The site on pyridoxamine 5'-phosphate oxidase asks a binder to solve two chemical problems at once. It must cover the nonpolar side chains of a short helix, and it must accommodate an adjoining acidic loop with arginines close by. The binder here is a 116-residue nanobody. All structures and effects below come from a prediction model, and real binding may differ.

Target sequence: MPTDTFRAIELLGRIPYGRVSASRRALPFTTVTRHLVLDDGRLMLRLHRGYDYHRALDGSVVAYEADNVNSGAADTWSVQFTGTARVAAPAAAERERFGATPRLADGEPFDPVFLRIEPEFVTLHWLTEVPAHHLAHSA

Starting nanobody: QVQLVESGGGLVRTGGSLRLSCAASGSTSDIFLTKWYRQAPGLQREWIATISYFGGTEYASSVEGRFTGSRENEETVYLYLNNLEPEDTAVYYCEVRILFSGKSYWGQGTQVTVSS

Backbone model:
Amino acid sequence: MPTDTFRAIELLGRIPYGRVSASRRALPFTTVTRHLVLDDGRLMLRLHRGYDYHRALDGSVVAYEADNVNSGAADTWSVQFTGTARVAAPAAAERERFGATPRLADGEPFDPVFLRIEPEFVTLHWLTEVPAHHLAHSA
Amino acid sequence: QVQLVESGGGLVRTGGSLRLSCAASGSTSDIFLTKWYRQAPGLQREWIATISYFGGTEYASSVEGRFTGSRENEETVYLYLNNLEPEDTAVYYCEVRILFSGKSYWGQGTQVTVSS
């Protein structure tokens, strides 16, 4: 549904991180990525090149997920989609919107590499009326 | 394919107000964002406002507090120009960005002229 897709993409724009999943040599992996929602709703991902995940992601159909479950909000959402990821350089304005990189990744200087994904099969889930006892124990 | 028509421009005194509209026709259901720009003679086109599908707005600092954007529906957005100054004299354009396509469409522009 177009409205559900637009809402899901808007929610992805509220948070800076998600998780990308794919297969490498027939084994699944998942890694956290910094993402940016582009002005047409496609996503750009920023990864550390030294982890080498970008080689497995480039040209692959991937799964992506992001959510607000740790935000403390009473109602939580999750967005998931599939899409083909491609290594791509961000435009100058997009690079500015990503902001500064972390200084280190596992003790090594962070070396950014970027991928772009067009979301397909976008799904949005809501958890509502969540009992507050778990939230009350958060520091 | 989307066509855009801006309207509502005109001649106004300093301190005056105008309402611009951006009307889209054609395949409008995939419009993700609408953006407003302006271009004064001899200058580069300047982004001034973004209106999202759900009506969220963002403004350039040069117009924040004076200009207000709103979305009426999928086809029509407005830009309210308040407390206009001669420096706001420009052709005002809207642009729509199409979901997931990298494509955008532009209107022909509407002239705003602010006299002292």
């Amino acid at each position: 549904m177009p409205t559900d897709t637009f809402r899901a993409i808007e929610l992805l724009g509220r948070i800076p991180y998600g998780r990308v999943s794919a297969s490498r040599r027939a084994l699944p992996f998942t890694t956290v990525t910094r993402h940016l929602v582009l002005d047409d709703g496609r996503l750009m991902l920023r990864l550390h090149r030294g982890y080498d995940y970008h080689r497995a992601l480039d040209g692959s159909v991937v799964a992506y997920e992001a959510d607000n479950v740790n935000s403390g909000a009473a109602d939580t959402w999750s967005v998931q989609f599939t899409g083909t990821a491609r290594v791509a350089a961000p435009a100058a304005a997009e690079r500015e919107r990503f902001g500064a990189t972390p200084r280190l990744a596992d003790g090594e200087p962070f070396d950014p590499v970027f991928l772009r994904i067009e979301p397909e099969f976008v799904t949005l889930h809501w958890l509502t009326e969540v009992p507050a006892h778990h939230l009350a124990h958060s520091a | 394919q989307v066509q855009l028509v801006e309207s509502g421009g005109g001649l106004v005194r300093t301190g005056g107000s105008l309402r611009l509209s951006c009307a889209a026709s054609g395949s409008t259901s995939d419009i993700f964002l609408t953006k407003w720009y302006r271009q004064a003679p001899g200058l580069q086109r300047e982004w001034i406002a973004t209106i999202s599908y759900f009506g969220g707005t963002e403004y350039a600092s040069s117009v924040e507090g004076r200009f207000t954007g709103s979305r009426e529906n999928e086809e029509t957005v407005y830009l309210y120009l308040n407390n206009l100054e001669p420096e706001d004299t420009a052709v005002y354009y809207c642009e729509v960005r199409i979901l997931f396509s990298g494509k955008s469409y532009w209107g022909q522009g509407t002239q705003v002229t602010v006299s002292s």

Residues are numbered sequentially along each chain, not by an antibody scheme. In the starting design, the nanobody's CDR1 places F32 against target I9 and the D39 to G41 turn, while its K35 forms a salt bridge with target D39. In CDR2, Y53 rests on target F6, and F54 lies across target F6, R7 and E10. In CDR3, R97 also pairs with target D39, L99 meets target F6, and F100 sits among target T5, I9, G41, R42, E118 and P119, with a hydrogen bond between its backbone and that of target D40. Every substitution is made in the nanobody and judged against the template, meaning the best design so far.

The first step changes Y to R at position 53, and predicted affinity is essentially unchanged. Both side chains lie against target F6, so the long stem of arginine appears able to stand in for the ring. The starting design remains the template.

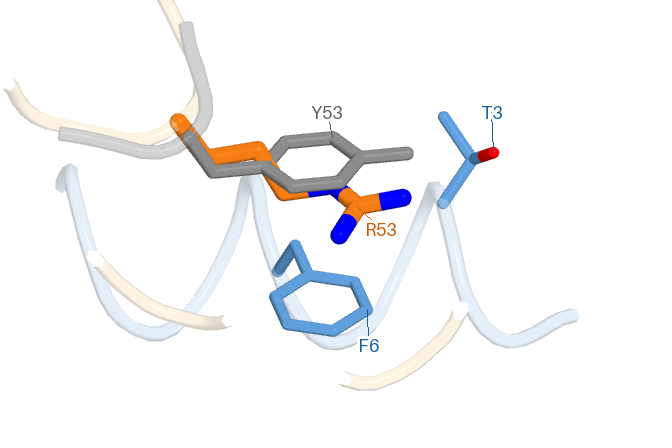
Y to R at position 53 near target T3 and F6, with the old side chain in gray, the new one in orange and target residues in blue. Only one of the repeated predictions is pictured each time, with dashes for its possible hydrogen bonds; some don't hold up in repeat predictions, and the text doesn't count them.

With F to R at position 100, predicted affinity falls sharply. The model can no longer place the nanobody reliably, so no new contacts can be described. A likely cause is that a charged group replaces a ring enclosed by target I9, G41 and P119, and would also lie near the positive R42. The substitution is discarded.

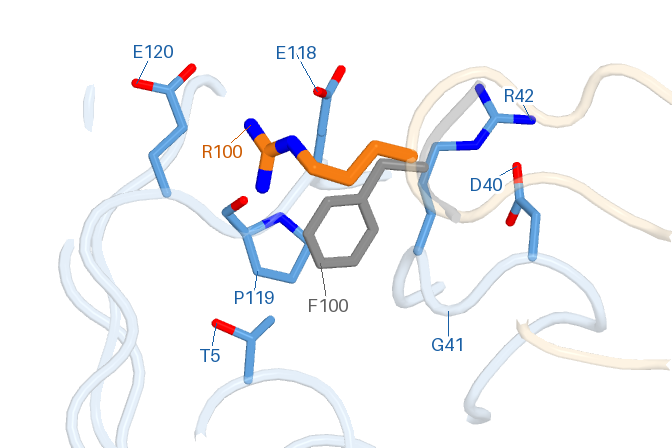
F to R at position 100, laid onto the earlier pose, with target T5, D40, G41, R42, E118, P119 and E120.

A change of F to L at position 100 is predicted to diminish binding. Leucine keeps the backbone hydrogen bond to target D40 and still meets I9, G41, R42 and P119, but it no longer reaches T5 or E118. Being nonpolar is apparently not enough, and the breadth of the ring seems to matter. F100 stays.

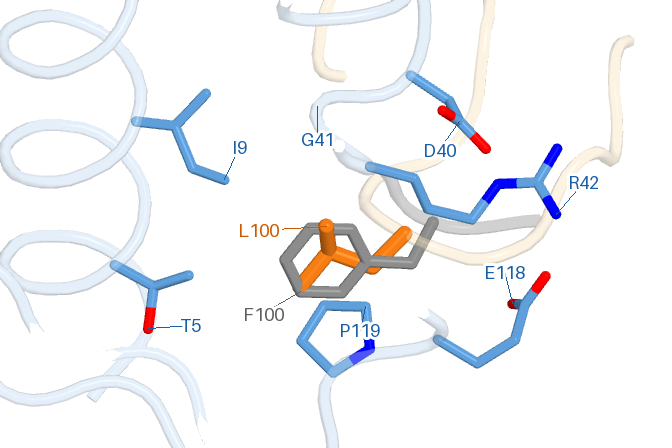
F to L at position 100, among target T5, I9, D40, G41, R42, E118 and P119.

The next step combines L to I at position 33 with I to L at position 98, and the predicted effect is negative. Residue 33 in CDR1 still rests against target D39, and residue 98 in CDR3 still only grazes target D40. The contacts do not explain the loss, and neither substitution is kept.

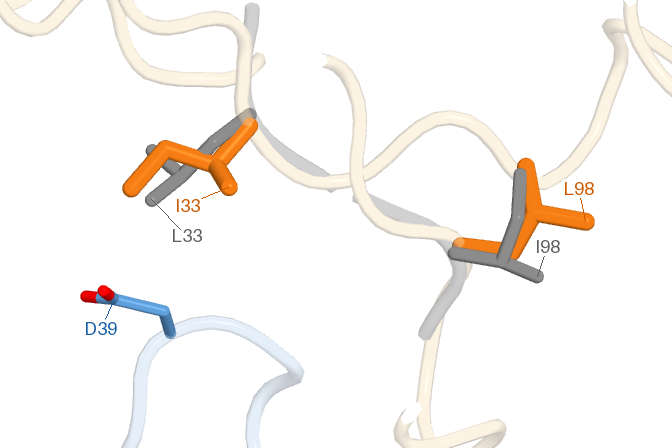
L to I at position 33 and I to L at position 98, with target D39.

After F to H at position 32, predicted affinity is lower. Histidine gains a hydrogen bond to the backbone of target D39 and touches F6, but gives up the broad contact that phenylalanine makes with I9 and the turn. Nanobody F54 also loses touch with target E10. The new polar bond seems a poor trade for nonpolar coverage, and the template is unchanged.

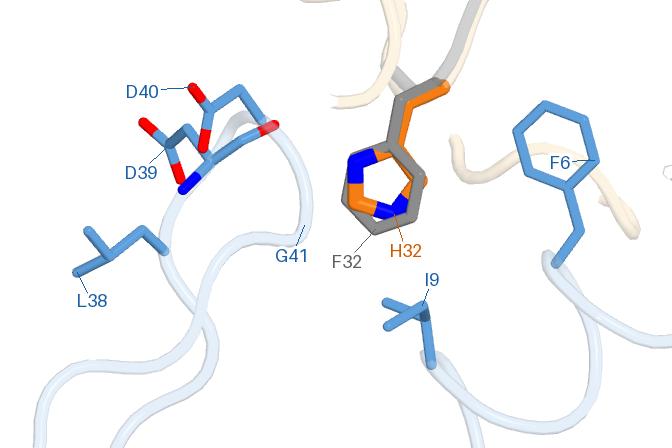
F to H at position 32, near target F6, I9, L38, D39, D40 and G41.

Predicted affinity also falls with S to R at position 29 and I to L at position 31. These CDR1 positions do little more than brush target F6, before or after. The contacts offer no explanation, and the pair is set aside.

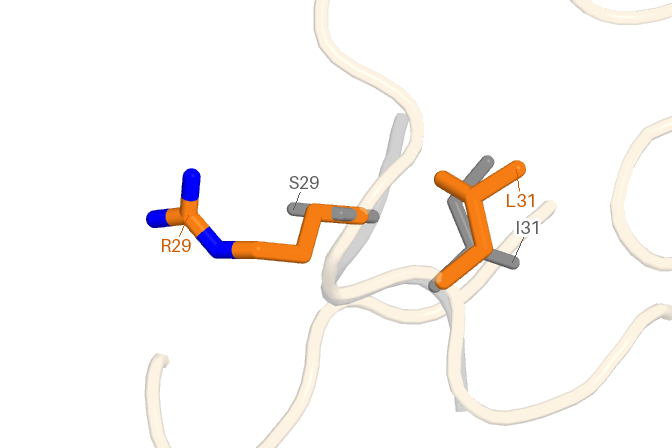
S to R at position 29 and I to L at position 31, with no target residue close enough to be drawn.

A step that makes Y to R at position 53, G to R at position 56 and I to Y at position 98 is predicted to boost binding. R53 stays on target F6, and Y98 remains marginal to D40. In CDR2, where glycine made no lasting contact, R56 now lies along target R14, despite their like charges. Nanobody K35 settles closer against target D39, while F100 loses T5 and I9 and G102 loses its backbone hydrogen bond to D40. Since R53 alone was neutral, the added reach of R56 is a plausible contributor, but it is not isolated. All three substitutions enter the template.

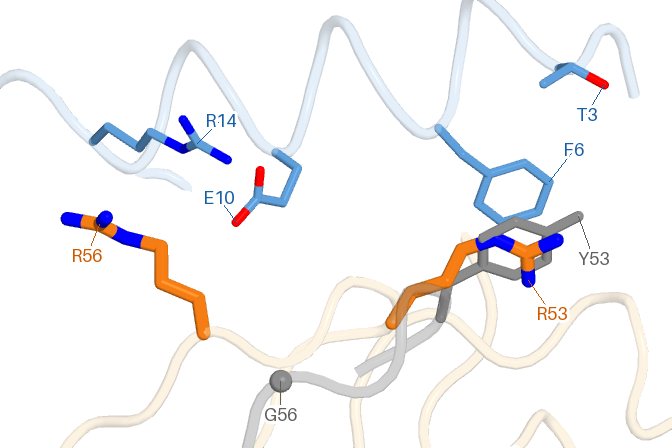
Y to R at position 53 and G to R at position 56, with target T3, F6, E10 and R14.

With G to D at position 102, predicted affinity rises. This CDR3 glycine has no persistent contact in the template, whereas aspartate forms a salt bridge with target R42. Elsewhere, nanobody R56 gains a salt bridge with target E10, and F100 regains I9. These gains appear to outweigh the cost of placing a carboxylate near target D40. D102 is carried forward.

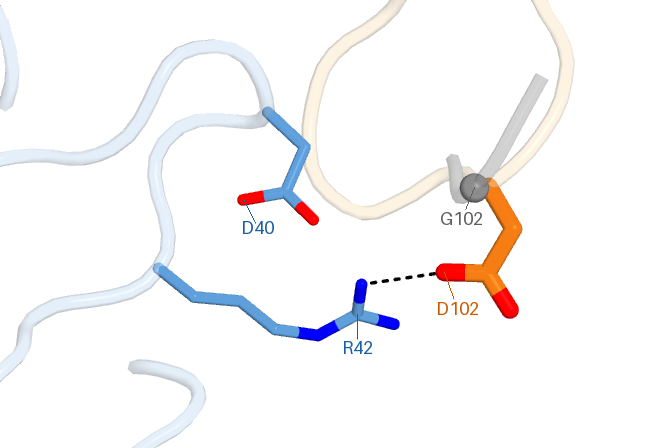
G to D at position 102, beside target D40 and R42.

Combining F to V at position 32 with F to Y at position 54 has a strongly negative predicted effect. The pose shifts. V32 reaches only target F6 and D40, and Y54 leaves F6 and R7 for I9, V37 and G41, keeping E10. Nanobody K35 loses its salt bridge with target D39, and S52 trades a hydrogen bond with target E10 for one with the D39 backbone. Residue 54 seems to move into space vacated by F32, disturbing the polar contacts. Both substitutions are rejected.

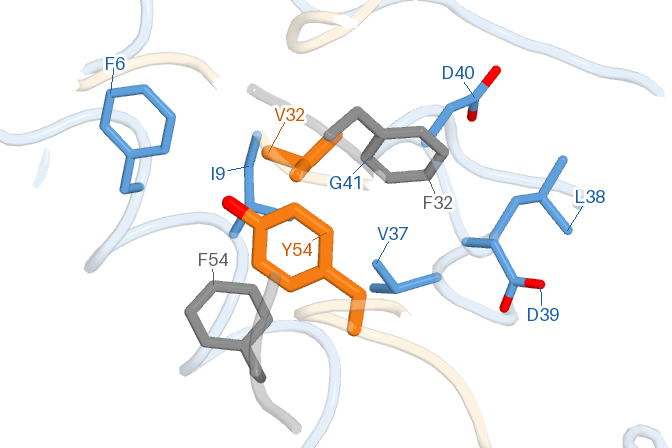
F to Y at position 54 and F to V at position 32, with the old binder laid onto the new pose and target F6, I9, V37, L38, D39, D40 and G41 drawn.

For D to N at position 30 together with Y to L at position 98, predicted affinity is higher. Both positions stay peripheral, with CDR1 residue 30 skimming target F6 and residue 98 skimming target D40. However, nanobody F32 now extends to target V37, and F100 recovers T5. The benefit may come indirectly, from how the loops seat their rings, and cannot be assigned to either substitution. N30 and L98 join the template.

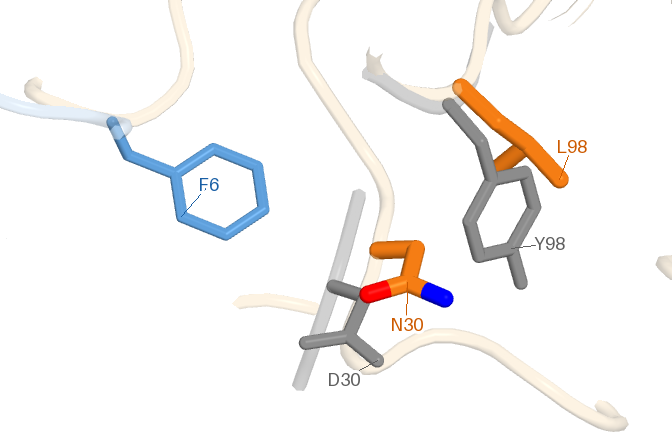
D to N at position 30 and Y to L at position 98, with target F6.

Reverting R to Y at position 53 makes predicted affinity fall. Either residue covers target F6, but with tyrosine the nanobody's F32 loses V37. The same exchange made no difference in the starting design, so the preference for arginine seems to depend on the substitutions added since. R53 is retained.

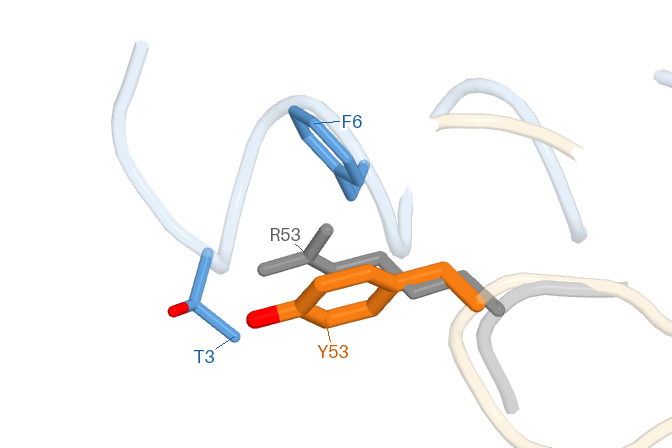
R to Y at position 53, near target T3 and F6.

The predicted effect of S to Q at position 101 is neutral. Both side chains sit at the fringe of target D40 and R42, and a new contact between nanobody L99 and target M1 brings no evident benefit. The template keeps serine.

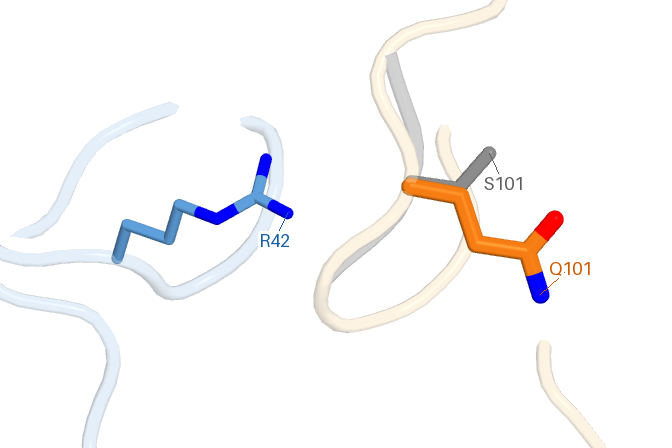
S to Q at position 101, near target R42.

Changing E to T at position 58 and K to V at position 103 leaves predicted affinity about level. Neither the CDR2 position nor the CDR3 position engages the target consistently, which may be why removing their charges matters little. The pair is not adopted.

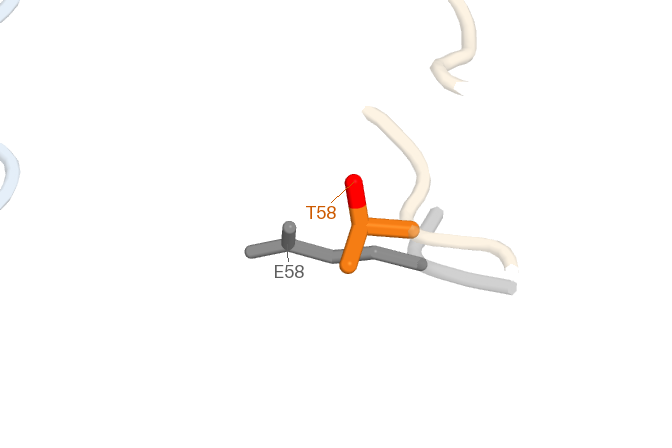
E to T at position 58, with no target residue close enough to be drawn.

Together, F to L at position 32 and F to R at position 54 are predicted to diminish binding. L32 touches target F6 and D40 but misses I9, V37, D39 and G41. R54 keeps contact with target R7 and E10, but leaves F6 and brings its positive charge close to R7. Lost coverage and repulsion could each contribute, and both phenylalanines stay.

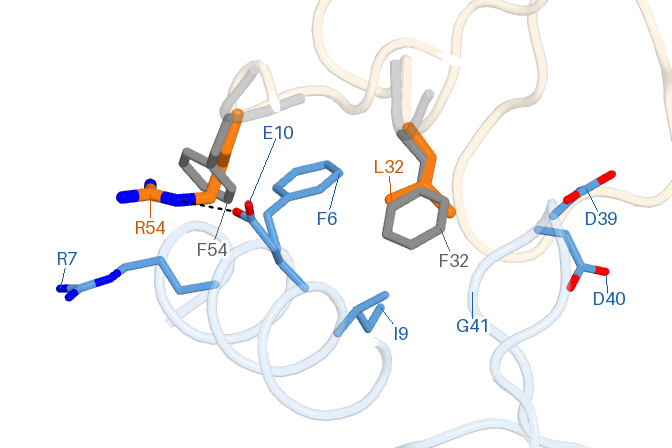
F to L at position 32 and F to R at position 54, with target F6, R7, I9, E10, D39, D40 and G41.

Predicted affinity is much lower after I to Y at position 31 and L to V at position 99. Y31 loses even the slight contact that isoleucine has with target F6. The shorter V99 only grazes F6 and D40, where leucine rests firmly on F6, and nanobody F32 loses target V37. Uncovering F6 is a plausible cause, although the two substitutions are not separated. The template stands.

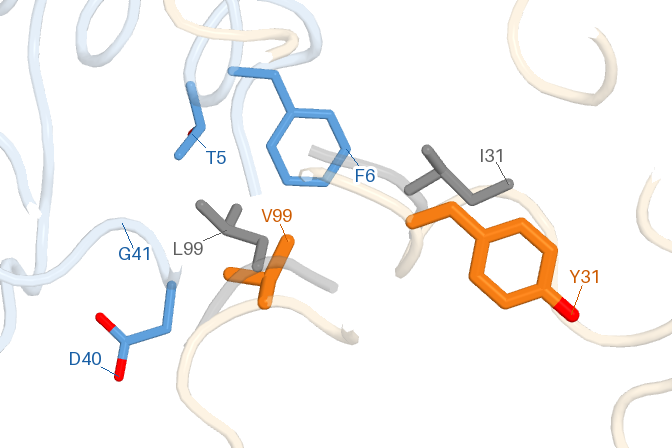
L to V at position 99 and I to Y at position 31, with target T5, F6, D40 and G41.

On its own, F to V at position 32 makes predicted affinity fall steeply. Valine again meets only target F6 and D40, and nanobody F54 moves onto I9, V37 and G41. The salt bridge from K35 to target D39 and the hydrogen bond from S52 to target E10 both disappear. This resembles the earlier step that also carried Y54, and shows that valine alone can cause such damage. The F32 ring probably both fills this spot and keeps CDR2 in register, and it is retained.

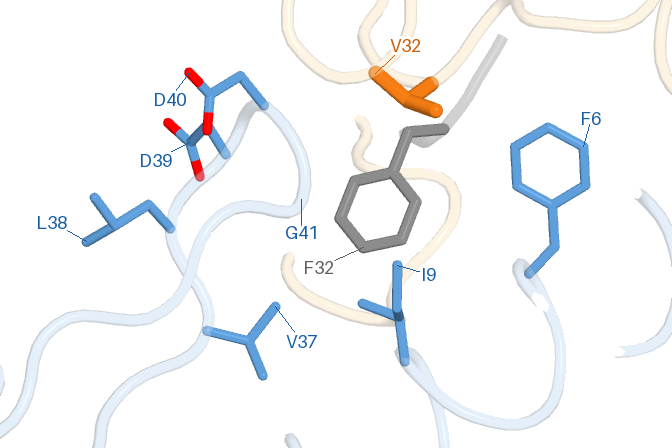
F to V at position 32, with target F6, I9, V37, L38, D39, D40 and G41.

For R to Y at position 53 with F to Y at position 100, the predicted effect is negative. Y53 stays on target F6. Y100 keeps most of the phenylalanine's contacts, exchanges target T5 for I9 and adds a hydrogen bond to the P119 backbone. Nanobody R97 regains its salt bridge with target D39, while R56 slips off R14. Because Y53 is already unfavorable alone, Y100 need not be at fault, but it does not make up the loss. Neither is kept.

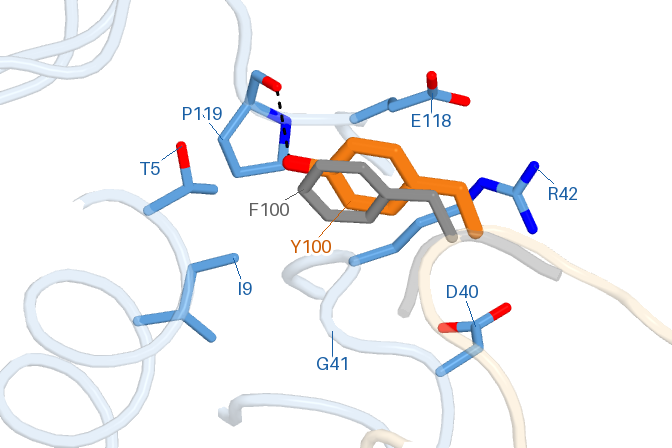
F to Y at position 100, among target T5, I9, D40, G41, R42, E118 and P119.

With R to L at position 53 and R to L at position 56, predicted affinity is lower. L53 still covers target F6, but L56 hardly reaches E10 and R14, and nanobody F100 loses target T5. Relieving the like-charge contact with R14 does not appear to repay the loss of arginine's length and its charge near E10, though position 53 may share the cost. Both arginines remain.

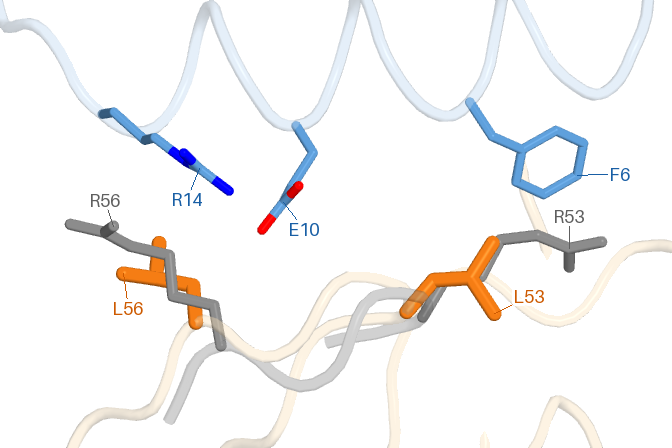
R to L at positions 56 and 53, with target F6, E10 and R14.

The best design overall is the template carrying N30, R53, R56, L98 and D102. Its predicted affinity is much higher than that of the starting nanobody, and its interface is modelled with confidence.

Final nanobody: QVQLVESGGGLVRTGGSLRLSCAASGSTSNIFLTKWYRQAPGLQREWIATISRFGRTEYASSVEGRFTGSRENEETVYLYLNNLEPEDTAVYYCEVRLLFSDKSYWGQGTQVTVSS

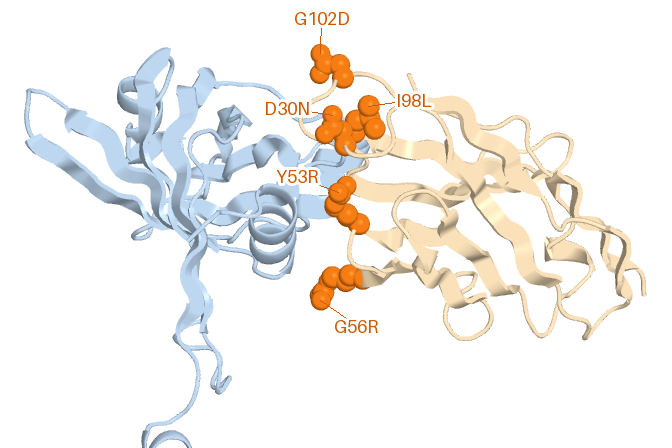
The whole final complex, with the target in pale blue, the nanobody in pale orange and the side chains that differ from the start as orange spheres.

The predictions favor a binder built around two phenylalanines. F32 spans target I9, V37 and the D39 to G41 turn, while F100 lies among target T5, G41, R42, E118 and P119 and hydrogen bonds to D40 and R42 through its backbone. Target F6 is covered by nanobody R53, F54 and L99, although the roles of the latter two are tested only in combined steps. Around this core, the favored arrangement offers the target complementary polar groups: K35 for D39, S52 and the long R56 near E10, and an aspartate at position 102 that pairs with R42 and R116. A nearby like charge appears tolerable when an opposite charge is also within reach. The predictions argue against smaller or more polar residues at position 32, against leucine and especially arginine at position 100, and against accepting a new hydrogen bond at the expense of a well-seated ring.